The target was an HTH araC/xylS-type domain-containing protein from Bacillota.

Target sequence: MAQEVLFKYSEKVSQTKNKCYSKTIIFCKNYIYSHLYEDLNREAIAKAVNLNPSYLSVLFKKEVGISMSEYIQQTKINESINLLTFTNTSIHQICSLLNFTDQSYFTKIFRKFTGTTPKDYRERYHL

Starting nanobody, numbered sequentially along its chain: QVQLQESGGGLVQAGGSLRLSCAASGNTLTHSARGWYRQAPGKEREFVAAILPSGRTYYADSVKGRFTISRDNAKNTVYLQMNSLKPEDTAVYYCASGRRKYWGQGTQVTVSS

In silico complex, binder last:
Amino acid sequence: MAQEVLFKYSEKVSQTKNKCYSKTIIFCKNYIYSHLYEDLNREAIAKAVNLNPSYLSVLFKKEVGISMSEYIQQTKINESINLLTFTNTSIHQICSLLNFTDQSYFTKIFRKFTGTTPKDYRERYHL
Amino acid sequence: QVQLQESGGGLVQAGGSLRLSCAASGNTLTHSARGWYRQAPGKEREFVAAILPSGRTYYADSVKGRFTISRDNAKNTVYLQMNSLKPEDTAVYYCASGRRKYWGQGTQVTVSS
């Protein structure tokens, strides 16, 4: 069950990345990946692509299918899964590195996207 | 499914260098975490290095400063540049893909004194 949810989430992200996006949206997605460990916000992204933030939000949702804020959350959770499975980085450090307000909030969002806690995820899928 | 193929292993003298390659075929893994693990005889498989979709890299303390992981998404290939090799680095090196921990068959690295 957890593996099917994880596979489904990852497949959705992979399919989205394989679609043909406008140059602007490709740049936004790459910018988000490159700055994931920073205070990432719409104003910074809009400035980086020289677009009005409101216009970028509409364009992003139209092409990607979810809001930029939700996409950033999903991307942070996917990064945390990689840290949990590939490295020995502690759950506390992962939460801090990805700029979640606190570990309780991180666990809530992680469960939203994966169906389980970061601790249980690491124990089940670590190796 | 995904198939991973390591190459670039061999025999090298202490202080030498090797570059390992891991090509992926089948389903594309362009936005998946990729990594290297190693297993010496009689020891458990241990983490060596990883590169995440963000581009962020992680290294075991024993190889930090000597090994560099990188990737070429166009070739769906991950590299491990190993410098200043020590006899303790002797092992079978495996590449892995993150989520399902797909593994290659391994490539032998032997560092002679």

Every structure and binding outcome here was predicted by computation, and none was measured.

## Step 1: Leu52Arg and Tyr58Phe

We began in the binder's CDR2, where Leu52 lay against target Glu79, Asn82 and Leu83, and Tyr58 against target Leu83 and Thr87. With the starting design as the parent, the pair lowered predicted affinity and was dropped. No reliable pose emerged, though arginine's charge may have been poorly suited to a site beside Leu83.

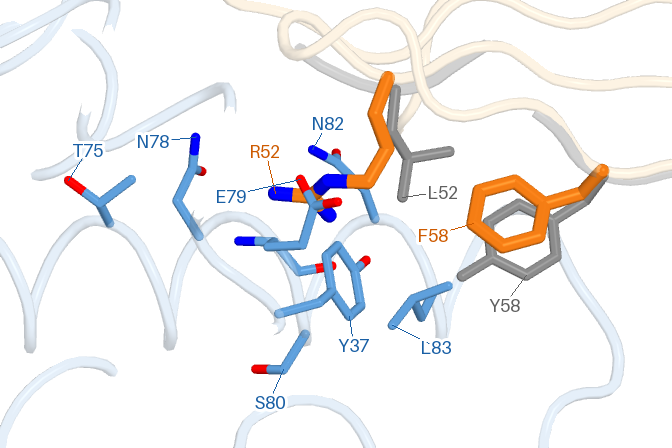
Leu52Arg and Tyr58Phe are overlaid on the parent's pose, with old side chains gray, new ones orange, and target residues, including Glu79 and Leu83, blue. Here and below, any dashes link polar atoms that lie close in one sampled model; the text goes by what most predictions agree on, which may be fewer bonds.

## Step 2: His31Glu and Gly98Asp

His31 in CDR1 had no consistent partner, and Gly98 in CDR3 only grazed target Phe86. Built from the parent, this variant was the stronger predicted binder and took its place. Glu31 brushed target Tyr33, Asn78 and Asn82, while Asp98 still grazed Phe86. The backbone of binder Ala33 gained a hydrogen bond to Asn82, so the benefit may have been indirect.

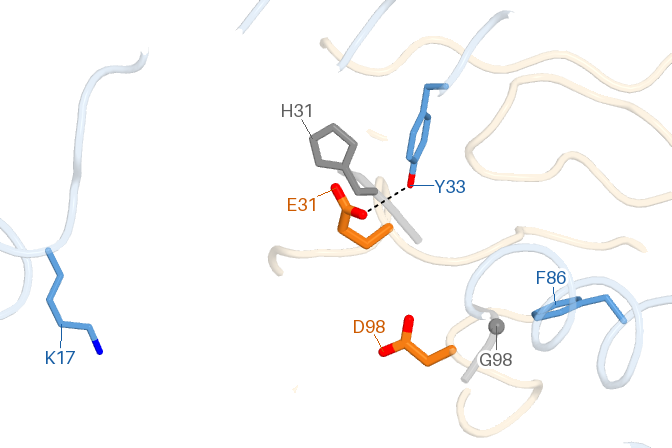
His31Glu and Gly98Asp appear with target Lys17, Tyr33 and Phe86.

## Step 3: Arg34Trp and Arg100Trp

Arg34 in CDR1 skimmed target Phe86. Arg100 in CDR3 met target Thr85, Phe86 and Leu127, and hydrogen-bonded to the target backbone at Thr85 and Tyr125. With both tryptophans present, modelled binding appeared greatly diminished, and the parent stayed. The variant could not be placed with confidence; added bulk or the loss of arginine's hydrogen bonds could have been responsible.

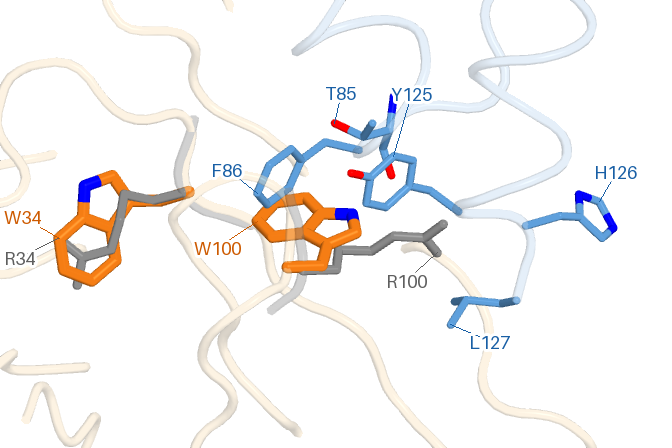
Arg34Trp and Arg100Trp are overlaid on the parent's pose near target Thr85, Phe86 and Tyr125.

## Step 4: Leu52Phe and Tyr58Phe

Binder Leu52 still rested on target Glu79, Asn82 and Leu83, and Tyr58 on Leu83 and Thr87. Against the parent, these edits raised predicted affinity substantially, and both were carried forward. The phenylalanines kept those partners, and Phe58 added target Tyr37, although binder Ala33 lost its hydrogen bond. Nonpolar rings probably covered the surface around Leu83 better. The contrast with step 1 suggested that position 52 mattered, but neither edit was tested alone.

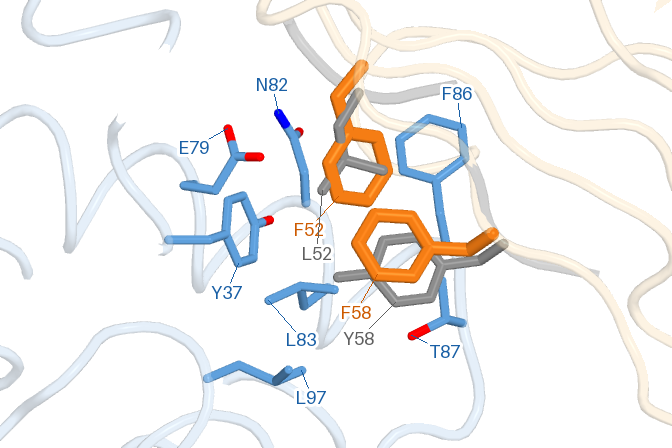
Leu52Phe and Tyr58Phe are shown among target Tyr37, Glu79, Leu83 and Thr87.

## Step 5: Ala33Glu

The small Ala33 in CDR1 sat against target Phe86. The Ala33Glu variant was predicted to be a much weaker binder than its parent and was discarded. It had no dependable pose. Most likely, a longer, charged side chain could not fit beside that ring while staying hydrated.

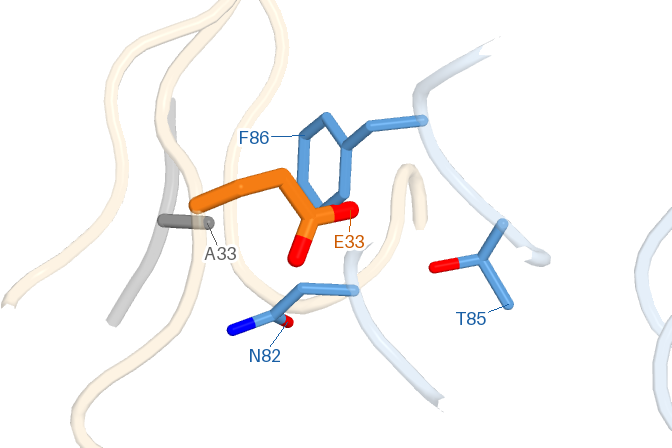
Ala33Glu is superimposed on the parent's pose beside target Asn82, Thr85 and Phe86.

## Step 6: Phe52Leu and Arg56Gly

In CDR2, Phe52 covered target Glu79, Asn82 and Leu83, while Arg56 leaned on target Tyr37. With these edits, computed binding appeared diminished, so neither was kept. Leu52 held the same partners, but Gly56 let go of Tyr37. Despite new contacts elsewhere, including binder Phe58 with target Leu97, losing the ring or loosening the loop may have been costly.

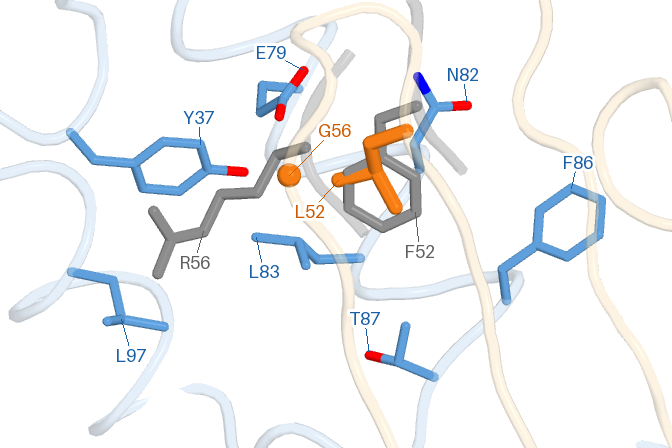
Phe52Leu and Arg56Gly appear with target Tyr37, Glu79, Asn82 and Leu83.

## Step 7: Pro53Trp and Arg100His

Pro53 in CDR2 touched target Tyr33. Binder Arg100 lay against target Thr85 and Phe86 and hydrogen-bonded to the backbone of Thr85 and Tyr125. Relative to the parent, the pair lowered expected affinity and was set aside. Both replacements preserved those contacts, but binder Arg99 slipped away from Thr85 and Tyr125, a possible source of the loss.

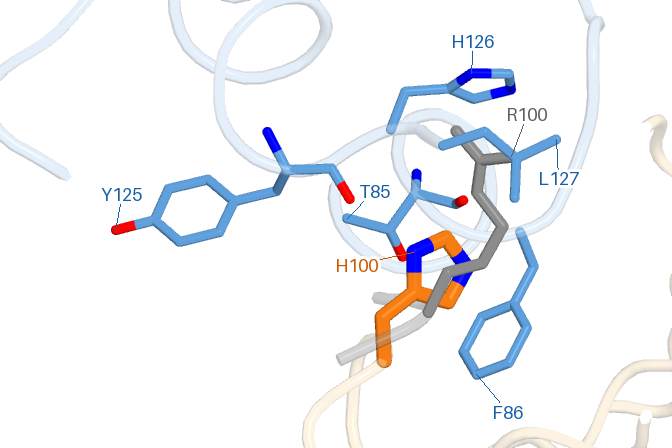
Arg100His is shown with target Thr85, Phe86 and Tyr125.

## Step 8: Pro53Trp

This time only binder Pro53, next to target Tyr33, changed. Built from the same parent, the variant was the weaker predicted binder and went no further. Trp53 still reached Tyr33, but the pose shifted: binder Ala50 and Asp98 settled against target Phe86, while Arg99 left target Ile81, Thr85 and Tyr125. Compact, rigid proline may have helped seat the loop.

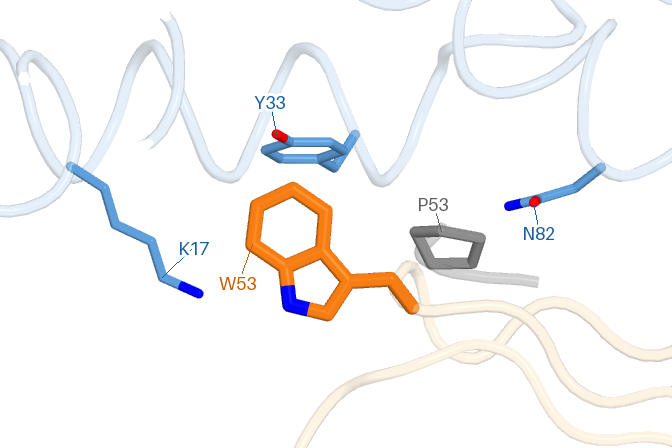
Pro53Trp appears with target Lys17, Tyr33 and Asn82.

## Step 9: Ser97Met and Arg99Leu

In CDR3, Ser97 grazed target Phe86, while Arg99 stretched across target Ile81, Thr85, Tyr121 and Tyr125, hydrogen-bonding to Tyr121. In the presence of both edits, predicted binding appeared sharply reduced, and the parent remained. Met97 gained nothing, and Leu99 retained only Ile81 and Thr85. Leucine lacks arginine's reach and side-chain hydrogen-bond donors, which plausibly contributed.

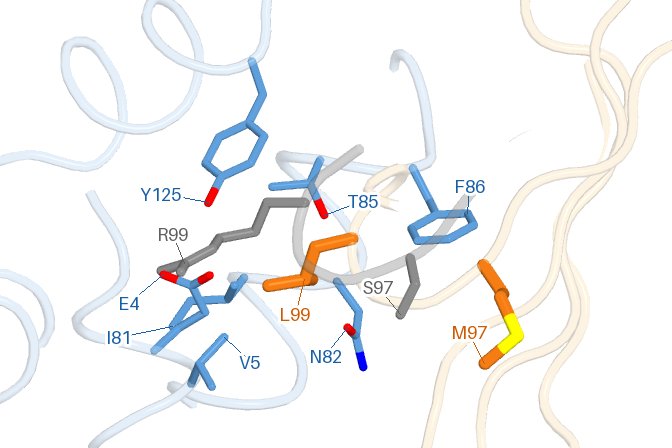
Ser97Met and Arg99Leu are drawn with target Ile81, Thr85, Phe86 and Tyr125.

## Step 10: Ser54Thr and Lys101Arg

Ser54 in CDR2 touched target Tyr33 and hydrogen-bonded to target Glu79; Lys101 in CDR3 had no lasting contact. With the parent as the baseline, the pair raised predicted affinity and was adopted. Thr54 kept serine's interactions and also nestled against Glu79, while Arg101 stayed unengaged. Binder Ala50 and Phe52 gained contact with target Phe86, as Arg99 and Arg100 released target Ile81 and Thr85, respectively. Threonine's extra methyl may have tightened the CDR2 fit, though its effect was not isolated.

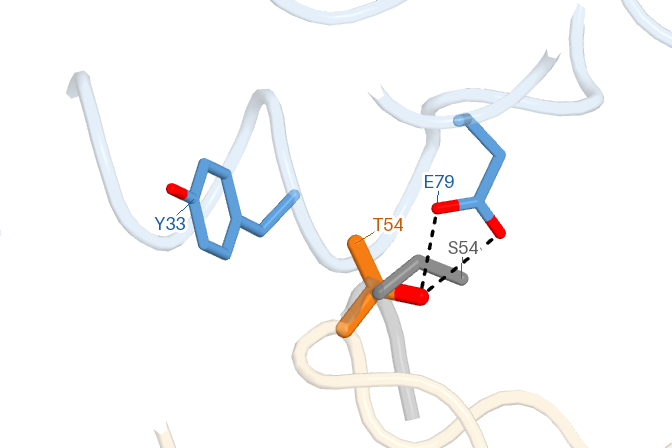
Ser54Thr is shown beside target Tyr33 and Glu79.

## Step 11: Arg56Ala

Binder Arg56 rested on Tyr37, in a target loop. The Arg56Ala variant was a stronger predicted binder than its parent and replaced it. Ala56 touched the same tyrosine, so the contacts did not explain the gain. Perhaps a methyl group sufficed, without the cost of restraining a long, charged side chain.

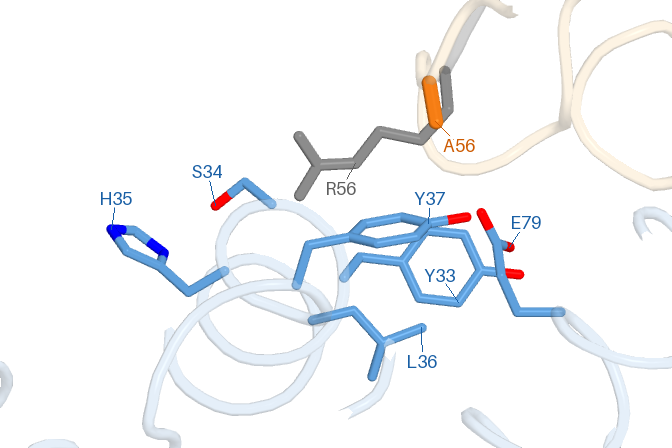
Arg56Ala appears with target Leu36, Tyr37 and Glu79.

## Step 12: Thr54Arg and Arg99Tyr

Binder Thr54 met target Tyr33 and hydrogen-bonded to Glu79, while binder Arg99 now lay against target Phe7. Compared with the parent, the edits lowered modelled affinity steeply and were rejected. Arg54 kept Tyr33 but lost Glu79 despite their opposite charges, and Tyr99 found no stable partner. Binder Phe52 also traded target Phe86 for Thr87. A short hydroxyl side chain may have suited Glu79 better, although either edit could have caused the drop.

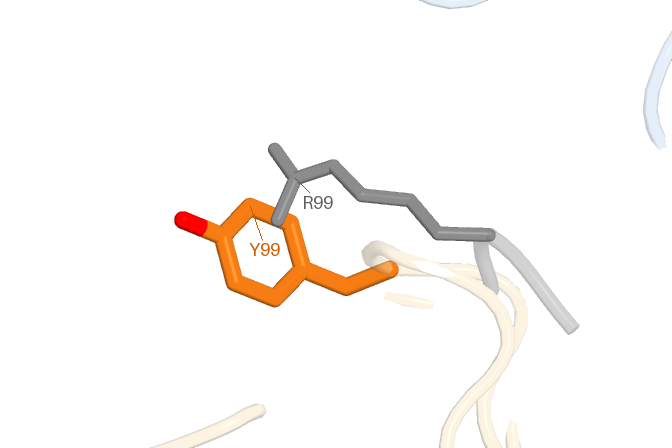
Arg99Tyr is shown with the parent laid onto the new pose and no target residue near enough to draw.

## Step 13: Pro53Met and Phe58Trp

Binder Pro53 now only brushed target Tyr33 and Asn82, while Phe58 engaged target Tyr37, Leu83 and Thr87. With both edits present, predicted binding appeared diminished, and the parent was retained. Met53 made fuller contact with Tyr33, and Trp58 added target Leu97. Those gains did not account for the result, though removing proline may again have unsettled the loop.

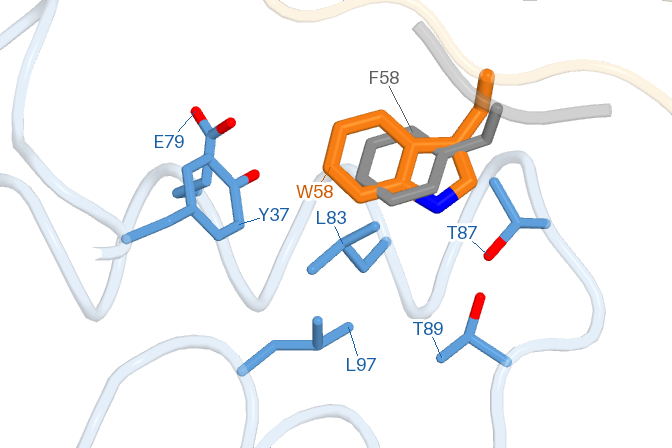
Phe58Trp is drawn among target Tyr37, Leu83, Thr87 and Leu97.

## Step 14: Ala33Gly and Asp98Val

Binder Ala33 sat against target Asn82 and Phe86, and Asp98 skimmed that same ring. This variant was computed to be a far weaker binder than the parent and was not kept. Gly33 scarcely reached either partner, whereas Val98 engaged target Asn82, Thr85 and Phe86. Losing alanine's methyl may have outweighed that gain, or valine may have strained CDR3.

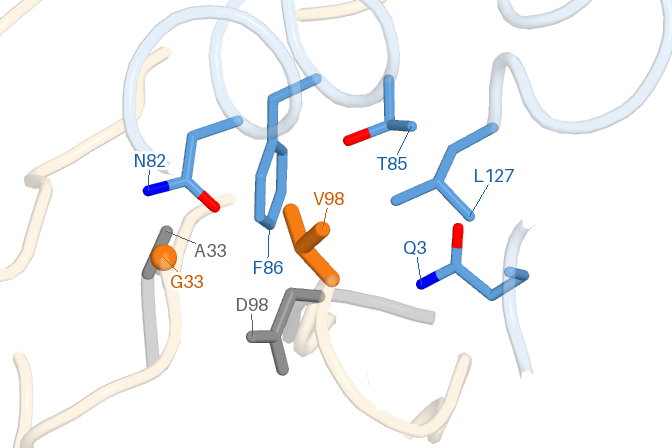
Ala33Gly and Asp98Val appear with target Asn82, Thr85 and Phe86.

## Step 15: Phe52Lys and Arg99Asp

Binder Phe52 spanned target Glu79, Asn82, Leu83 and Phe86, and Arg99 touched target Phe7. With these edits, expected binding appeared severely weakened, leaving the parent in place. No trustworthy pose was found. As in step 1, positive charge at position 52 may have suited this partly hydrophobic patch poorly, but the charge reversal at 99 could also have mattered.

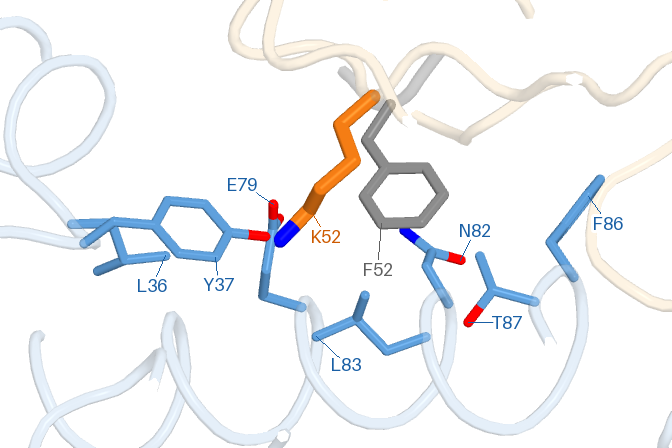
Phe52Lys is overlaid on the parent's pose near target Glu79, Leu83 and Phe86.

## Step 16: Phe58Pro and Arg99Ile

Binder Phe58 contacted target Tyr37, Leu83 and Thr87, with Arg99 still on target Phe7. Against the parent, the pair greatly lowered predicted affinity and was dropped. The binder adopted a different pose, with Pro58 at target Glu4 and Phe7, and Ile99 at target Glu79, Asn82, Leu83 and Thr87. Proline removed a large aromatic surface and may have distorted the backbone, letting isoleucine take over CDR2's patch.

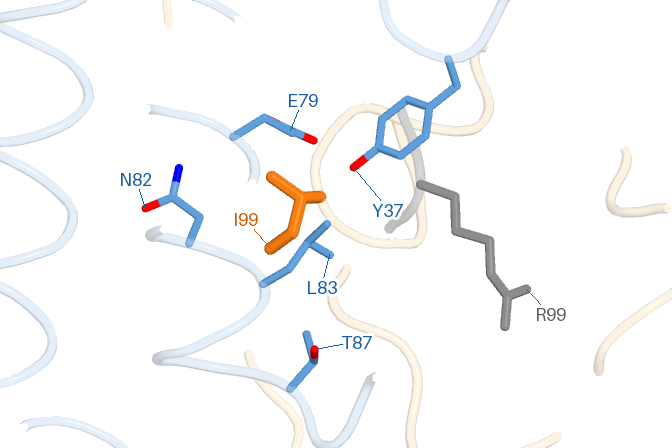
Arg99Ile appears near target Glu79, Asn82, Leu83 and Thr87, with the parent laid onto the new pose.

## Step 17: Ala96Met and Arg100His

In CDR3, Ala96 lightly touched target Phe86 and Leu127, and Arg100 no longer had a regular partner. Built from the parent, this variant was by far the weaker predicted binder and was discarded. Met96 pressed on Phe86, and His100 on target Thr85, Phe86 and Leu127. However, binder Phe47 lost target Thr87, and Phe58 lost target Tyr37. Crowding around Phe86 may have disturbed the neighbouring contacts.

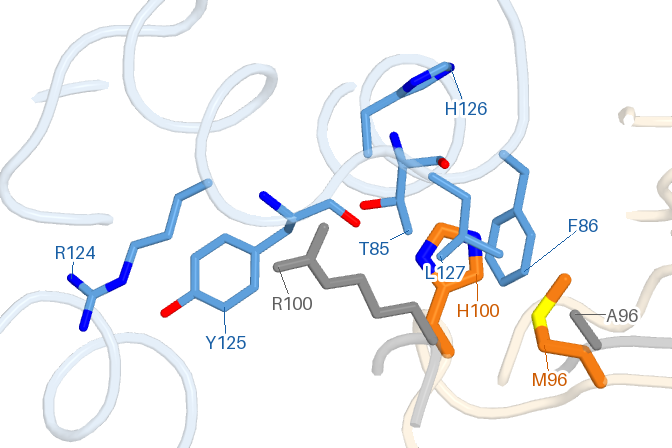
Ala96Met and Arg100His are shown with target Thr85, Phe86 and Leu127.

## What the predictions favored

The best design came from step 11 and was predicted to bind far better than the start. It carried His31Glu, Leu52Phe, Ser54Thr, Arg56Ala, Tyr58Phe, Gly98Asp and Lys101Arg.

Final sequence: QVQLQESGGGLVQAGGSLRLSCAASGNTLTESARGWYRQAPGKEREFVAAIFPTGATFYADSVKGRFTISRDNAKNTVYLQMNSLKPEDTAVYYCASDRRRYWGQGTQVTVSS

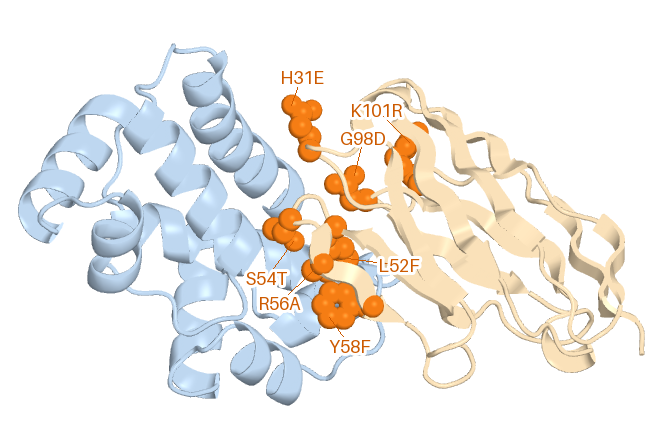
The final complex shows the target in pale blue and the binder in pale orange, with side chains changed from the start as orange spheres.

In this confidently modelled interface, target Phe86 was surrounded by binder Ala33, Phe52 and the framework residues Phe47 and Tyr37, the last hydrogen-bonding to its backbone. Binder Trp103 and Arg99 added contacts with target Leu127 and Phe7, respectively.

The predictions favored phenylalanines at binder positions 52 and 58 to cover target Leu83, and a small hydroxyl side chain at 54 to bond with target Glu79. They also favored keeping Arg99, although all these preferences came from paired edits. Single edits gave the clearest evidence: alanine over glutamate at 33, proline over tryptophan at 53, and alanine over arginine at 56.

They disfavored variants with positive charge at 52 or 54, proline at 58, glycine at 33 or 56, or extra bulk in CDR1 and CDR3 around target Phe86. More contacts alone were not enough: the predictions favored a close aromatic fit, supported by small side chains.